Ranking minibinder variants against 5-keto-2-deoxygluconokinase

The surface this binder covers on bacterial 5-keto-2-deoxygluconokinase consists of largely hydrophobic strands, bordered by loops and short stretches of helix. The binder is a 66-residue miniprotein, and each trial mutates the running best. All structures and binding outcomes here are computed predictions, with nothing measured in the laboratory.

Target sequence: MNAAVKRLDVICIGRVAVDLYAQQIGSRLEDVASFAKYLGGSSGNVAFGTAIQGLKSAMLARVGDEHNGRFLRETLNRAGVDTEYLITDKSRLTALVMLGIKDQETFPLIFYRDNCADMALNA

Starting binder sequence: VRYRRVGDINVYDVDIREGETVNVPLISDDPDDDREHYLRIRLVNGELEVLDYDRPAYLVVVIIRR

Modelled complex:
Amino acid sequence: MNAAVKRLDVICIGRVAVDLYAQQIGSRLEDVASFAKYLGGSSGNVAFGTAIQGLKSAMLARVGDEHNGRFLRETLNRAGVDTEYLITDKSRLTALVMLGIKDQETFPLIFYRDNCADMALNA
Amino acid sequence: VRYRRVGDINVYDVDIREGETVNVPLISDDPDDDREHYLRIRLVNGELEVLDYDRPAYLVVVIIRR
């Protein structure tokens, strides 16, 4: 046996979503005209961060079968996260979160996650 | 298996040896959730295999130690 054996250090289980961050800092969410797209969800960010720091991480979650689900998978893959257990759900969309930055203490949120892949439990 | 809470994250430290199958009971933070949640994993030829699972709705991090 030699060092070619694959080893996982961390398995993250939970939700992944797309975060849409308001690009007009200081504006009310009602007034924001553009958003930047990022990987969201606490478990997804832990998986991403641990992989960037050199740990072998896997993400156990569900994403939709569309452009945002692919974005999440590709983002995690680029960071080195094992996505073998990231399931593409063909019947549900990927969840979205819209986030604003109004001031240093005010961060409004809207969740688009009803019946979304990230909330589906696997039986 | 050792469980600890770090902020809002349920963390499980799992010791697993070659050829071993481990069932990790997962805690739900929802008091109305009485489903059994778990992660079943196996280490075969140095590769971790996820056999089956039923996840809670909340964040779980499982740390694998060989």

Q: What happens on changing binder isoleucine 64 to valine, in the last strand?

A: Predicted affinity is about the same, so the starting design stays. Valine keeps the backbone hydrogen bond to target Asp9 but gives up packing against target Asp9 and Ile11, suggesting that this packing contributes little.

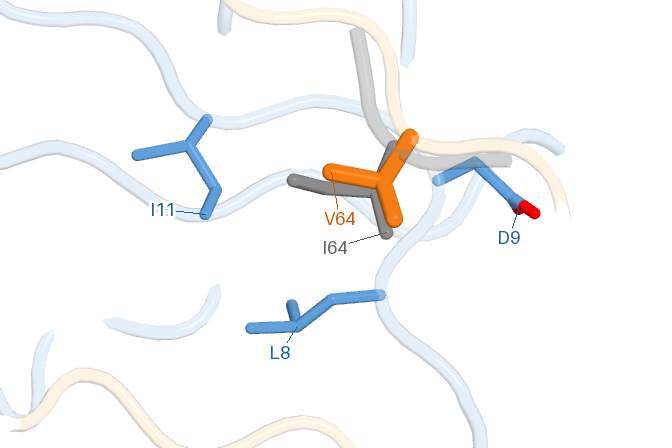
Isoleucine 64 to valine, with the old side chain gray, the new one orange, and target Leu8, Asp9 and Ile11 blue. These views use one predicted model apiece and draw its polar contacts as dashes; the text follows the consensus of the predictions, so the two can differ.

Q: What about asparagine 45 to valine, in a binder loop?

A: The calculation has no real preference, and asparagine stays. It makes no steady contact with the target, and valine only grazes target Val5.

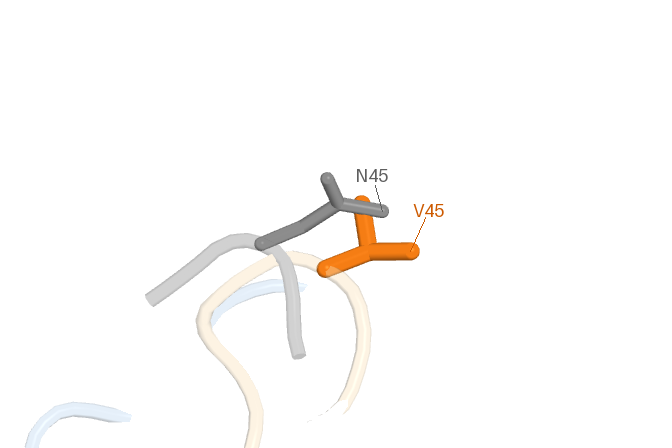
Asparagine 45 to valine, with no target residue near enough to draw.

Q: How does leucine 48 to isoleucine fare in the binder's fifth strand?

A: The modelled interface improves, making this the running best. Leucine lies against target Leu8 and Ile11, whereas isoleucine keeps only Leu8. Meanwhile, binder Leu39 takes over from binder Ile64 against target Ile11, and binder Glu47 reaches target Val5. Beta-branched isoleucine suits strands and may help its neighbors settle.

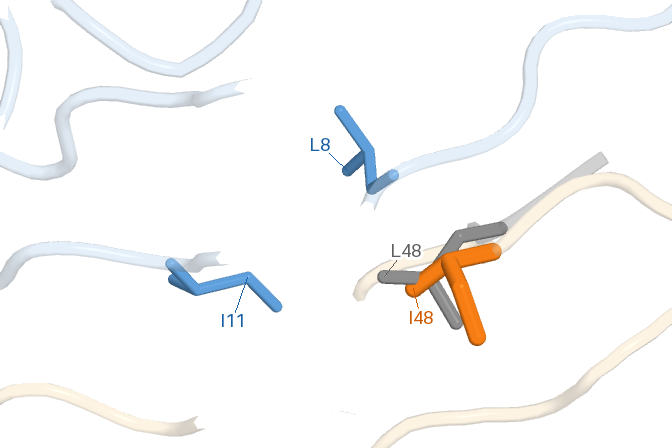
Leucine 48 to isoleucine, beside target Leu8 and Ile11.

Q: What comes of pairing isoleucine 41 to glutamate, in the binder's fourth strand, with arginine 55 to glutamine, in a loop?

A: Predicted affinity falls sharply, and neither mutation is kept. Beforehand, binder Ile41 brushes target Ile11, while binder Arg55 rests on target Ile13 and hydrogen-bonds to the backbone of target Ala120. The variant cannot be placed reliably. A charge near hydrophobic surface or the loss of arginine could be responsible, but this trial cannot separate them.

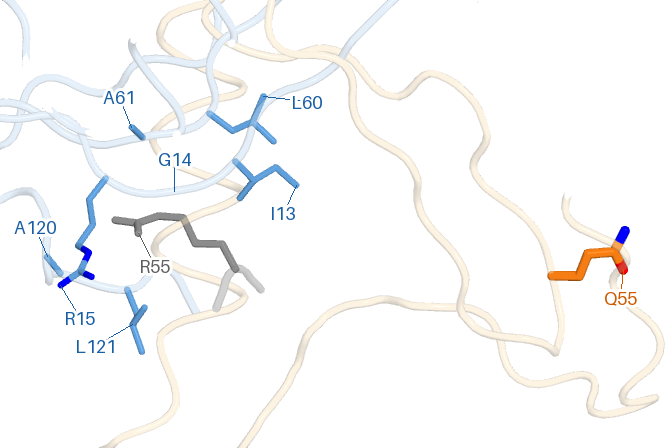
Arginine 55 to glutamine, laid onto the earlier design's pose near target Ile13, Ala120 and Leu121.

Q: Does aspartate 54 to threonine, in that binder loop, make a difference?

A: It is expected to enhance affinity and is carried forward. The residue merely trades a faint contact with target Asn122 for one with target Ile13, so the benefit may be indirect. Binder Arg35 and Tyr53 gain hydrogen bonds to the target backbone at Leu121 and Tyr85, respectively, and Tyr53 also meets target Ala123.

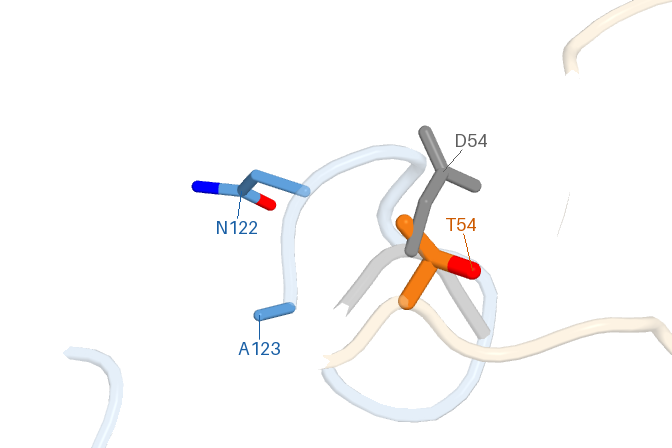
Aspartate 54 to threonine, near target Asn122 and Ala123.

Q: What does arginine 66 to methionine do at the binder's tail?

A: Predicted binding hardly moves, so arginine remains. Its hydrogen bond to the backbone of target Leu8 gives way to a light touch, suggesting that the bond is dispensable.

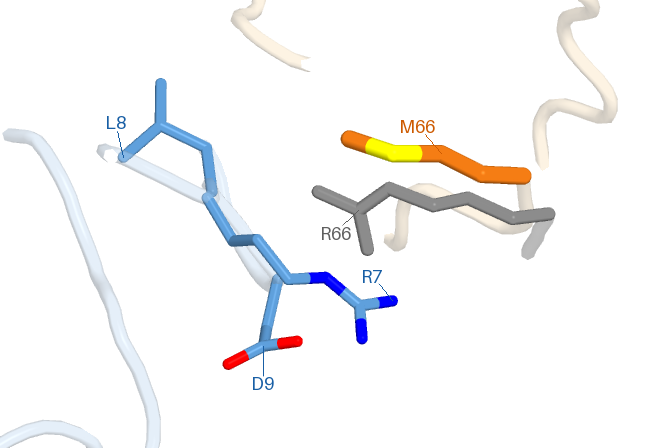
Arginine 66 to methionine, beside target Arg7, Leu8 and Asp9.

Q: And leucine 39 to tyrosine, in the binder's fourth strand?

A: The calculation strongly disfavors it, and it is dropped. Leucine nestles against target Ile11 and Ile13, while the tyrosine variant finds no dependable binding position. A large ring with a polar tip probably fits this hydrophobic spot poorly.

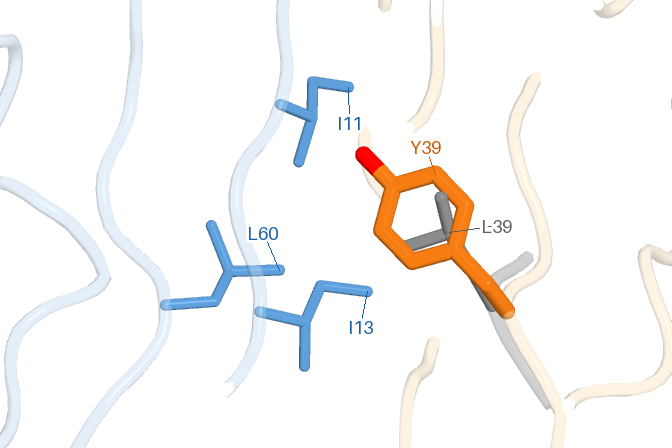
Leucine 39 to tyrosine, with target Ile11, Ile13 and Leu60.

Q: What follows from changing binder arginine 55 to methionine?

A: The variant is a poorer predicted binder and is set aside. In the running best, arginine lies against target Ile13, Ala61 and Ala123 and hydrogen-bonds to the target backbone at Asp118, Ala120 and Asn122. Methionine contacts target Gly14 and Ala61 but cannot donate those bonds. They seem to outweigh any repulsion between arginine and nearby target Arg62.

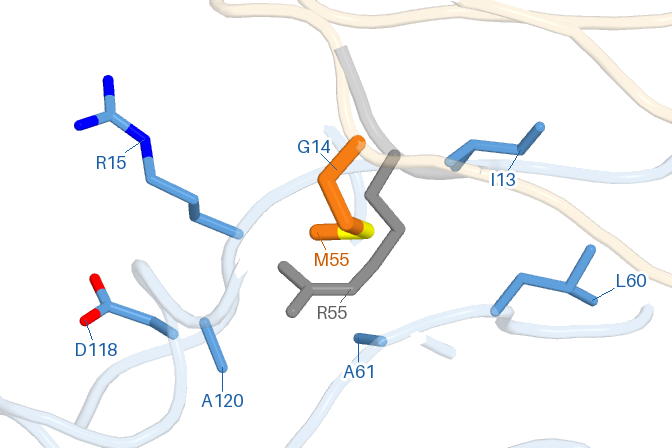
Arginine 55 to methionine, among target Ile13, Gly14, Ala61, Asp118 and Ala120.

Q: How does the binder's fifth strand respond to glutamate 47 to valine?

A: Predicted affinity holds level, and the mutation is not adopted. Both side chains lean on target Lys6, and valine's added contact with target Ala4 brings no evident benefit.

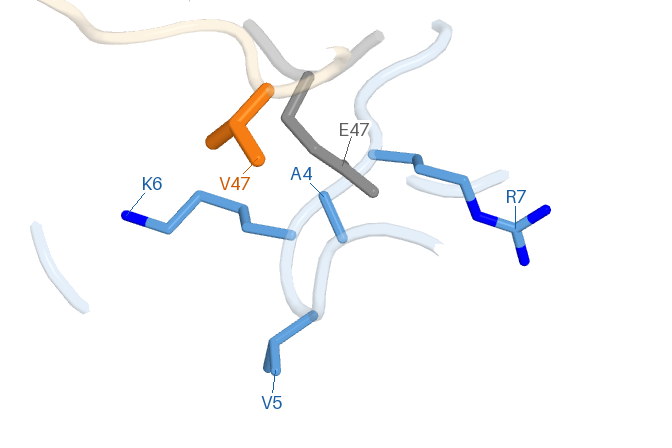
Glutamate 47 to valine, alongside target Ala4, Val5 and Lys6.

Q: What is the effect of valine 60 to phenylalanine, in the binder's last strand?

A: The modelled interface deteriorates greatly, so valine stays. Either residue packs against target Ile13 and pairs with its backbone. Elsewhere some contacts form, but binder Arg35, Tyr53 and Arg55 lose interactions with target Leu121, Tyr85 and Ile13, respectively. The bulky ring may be displacing its neighbors.

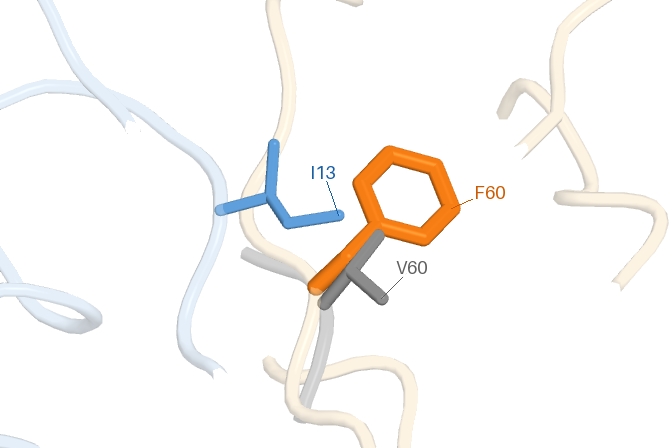
Valine 60 to phenylalanine, against target Ile13.

Q: Where does arginine 35 to tyrosine, in a binder loop, leave the design?

A: It is expected to reduce affinity and is not kept. Arginine rests on target Leu121 and hydrogen-bonds to its backbone, whereas tyrosine makes no lasting contact. A long, flexible donor seems better suited to reaching this loop.

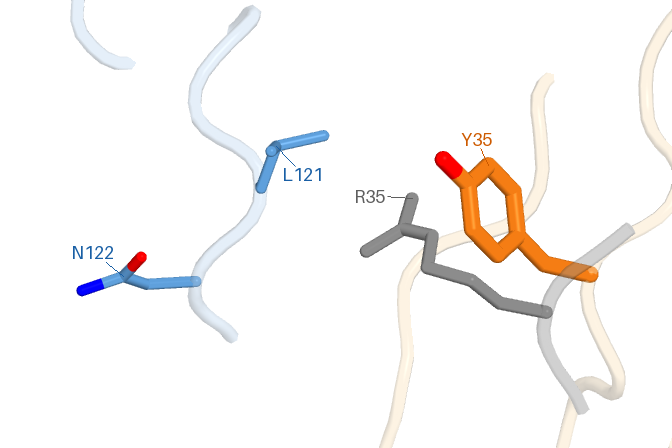
Arginine 35 to tyrosine, near target Leu121 and Asn122.

Q: What about binder leucine 39 to methionine?

A: Predicted affinity falls, and leucine is retained. Both residues touch target Ile11 and Ile13, so the contacts do not explain the difference. Leucine's compact, branched shape may simply fit better than either methionine or tyrosine.

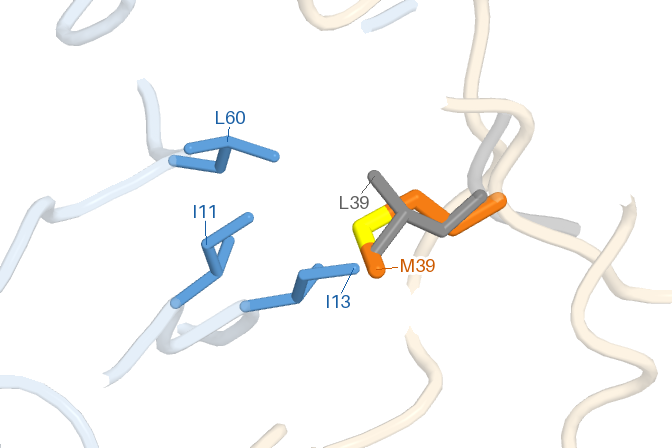
Leucine 39 to methionine, with target Ile11, Ile13 and Leu60.

Q: What happens with tyrosine 58 to glycine plus leucine 59 to asparagine, where a binder loop enters the last strand?

A: Predicted affinity rises substantially, and the pair joins the running best. Position 58 only skims the target before and after. Leucine 59 contacts target Ser42, Ser43 and Val46, while asparagine stays against the serines and hydrogen-bonds to the side chain and backbone of Ser43. Binder Asp8 and Ile9 now engage target Ser42, and binder Val61 covers target Val46. Glycine's flexibility, asparagine's polarity or both may help, as neither mutation is made alone.

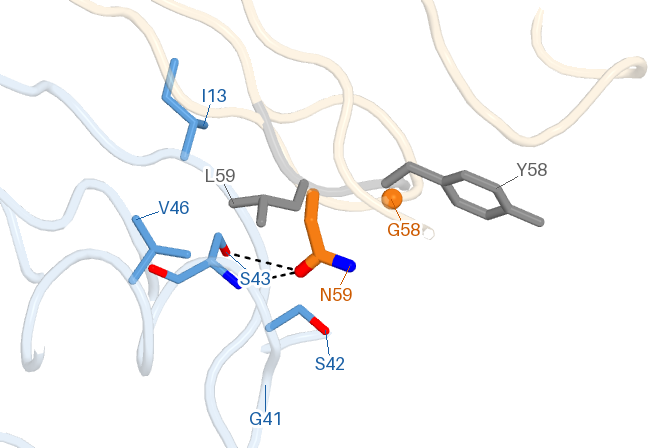
Tyrosine 58 to glycine and leucine 59 to asparagine, near target Ile13, Ser42, Ser43 and Val46.

Q: How do glutamate 47 to valine and tyrosine 53 to phenylalanine fare together in the binder's fifth strand?

A: The calculation rates them about even with the running best, which stands. Hydrogen bonds from these positions to the target backbone at Lys6 and Tyr85 disappear. However, valine still touches target Lys6, and phenylalanine still covers target Leu60 and Ala123.

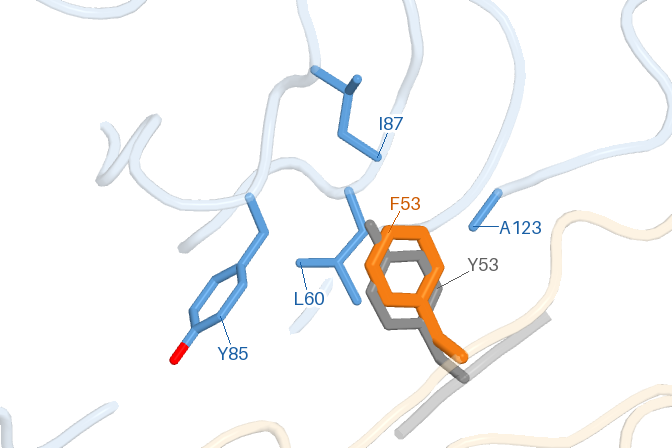
Tyrosine 53 to phenylalanine in the paired variant, with target Leu60, Tyr85 and Ala123.

Q: And binder tyrosine 53 to phenylalanine alone?

A: Predicted affinity is essentially unchanged, and tyrosine stays. The ring keeps its place against target Leu60 and Ala123 without the bond to target Tyr85, so the hydroxyl appears optional.

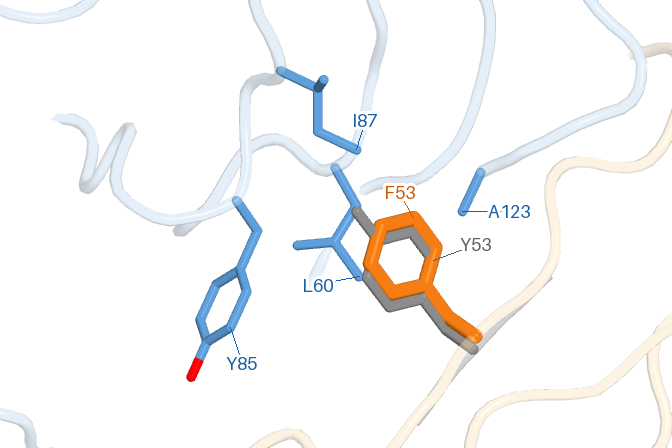
Tyrosine 53 to phenylalanine alone, with target Leu60, Tyr85, Ile87 and Ala123.

Q: What results from combining tyrosine 53 to alanine with asparagine 59 to phenylalanine in the binder?

A: The modelled interface deteriorates, and both mutations are discarded. Alanine scarcely reaches target Leu60, and phenylalanine lies over target Gly41, Ser42 and Ser43 without asparagine's hydrogen bonds. Binder Arg35 also lets go of target Leu121. Removing the ring at position 53 is a plausible cause, though it is not isolated.

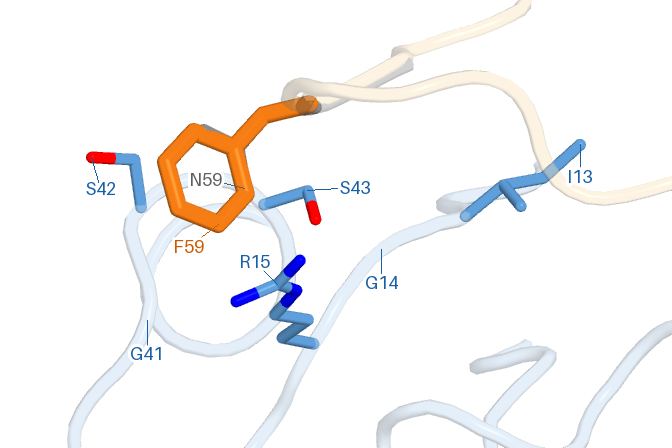
Asparagine 59 to phenylalanine, beside target Gly41, Ser42 and Ser43.

Q: How does binder asparagine 59 to tyrosine compare?

A: It is a comparable predicted binder, so asparagine remains. Tyrosine loses the hydrogen bonds to target Ser43 but covers target Gly41, Ser42 and Ser43, which may compensate. This tolerance for a ring hints that alanine 53 is the greater liability in the previous trial.

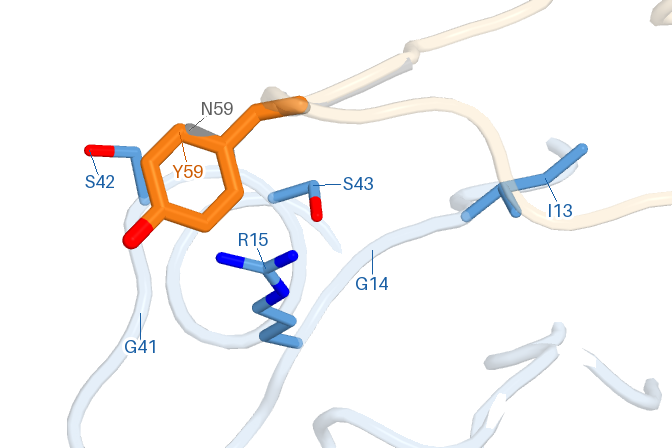
Asparagine 59 to tyrosine, beside target Gly41, Ser42 and Ser43.

Q: What does binder arginine 55 to leucine do?

A: It is disfavored by the calculation, and arginine stays. Leucine rests against target Arg62, giving up arginine's packing and its bonds to the target backbone at Asp118, Ala120 and Asn122. As with methionine, hydrophobic bulk seems an inadequate substitute for a hydrogen-bond donor.

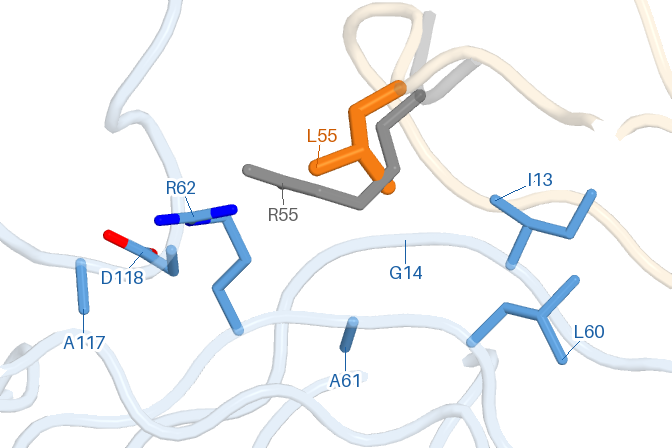
Arginine 55 to leucine, among target Ile13, Ala61, Arg62 and Asp118.

The best design overall carries leucine 48 to isoleucine, aspartate 54 to threonine, tyrosine 58 to glycine and leucine 59 to asparagine. It is a far better predicted binder than the start, and its interface is modelled with confidence.

Final binder sequence: VRYRRVGDINVYDVDIREGETVNVPLISDDPDDDREHYLRIRLVNGEIEVLDYTRPAGNVVVIIRR

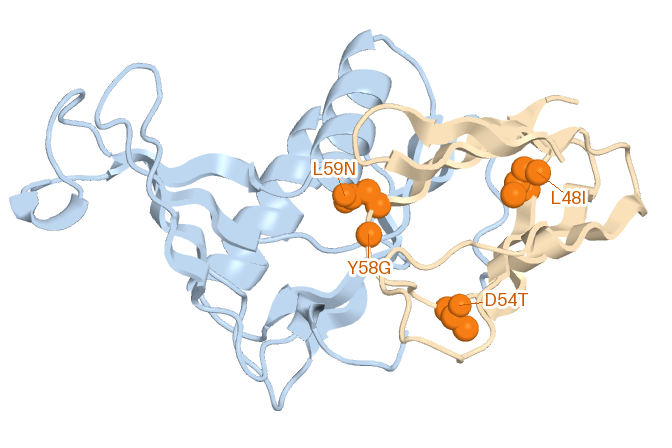
The final complex, with the target pale blue, the binder pale orange and the side chains that differ from the start as orange spheres.

Against this target, the predictions favor a strand that pairs binder positions 60, 62 and 64 with the backbone of target Ile13, Ile11 and Asp9. Compact, branched hydrophobic residues suit the adjoining surface: binder Leu39, Ile48 and Val60. Binder Arg35 and Arg55 supply long hydrogen-bond donors for the target backbone between Asp118 and Asn122, and threonine is preferred to aspartate at binder position 54. Either tyrosine or phenylalanine serves at binder position 53, against target Leu60 and Ala123. Near the target's Ser42 and Ser43, binder Gly58 with asparagine or tyrosine at 59 is favored.

The predictions argue against large rings at binder positions 39 and 60, methionine at 39, replacing Arg35 or Arg55, and probably removing the ring at 53. They are largely indifferent to the mutations tried at binder positions 45, 47, 64 and 66.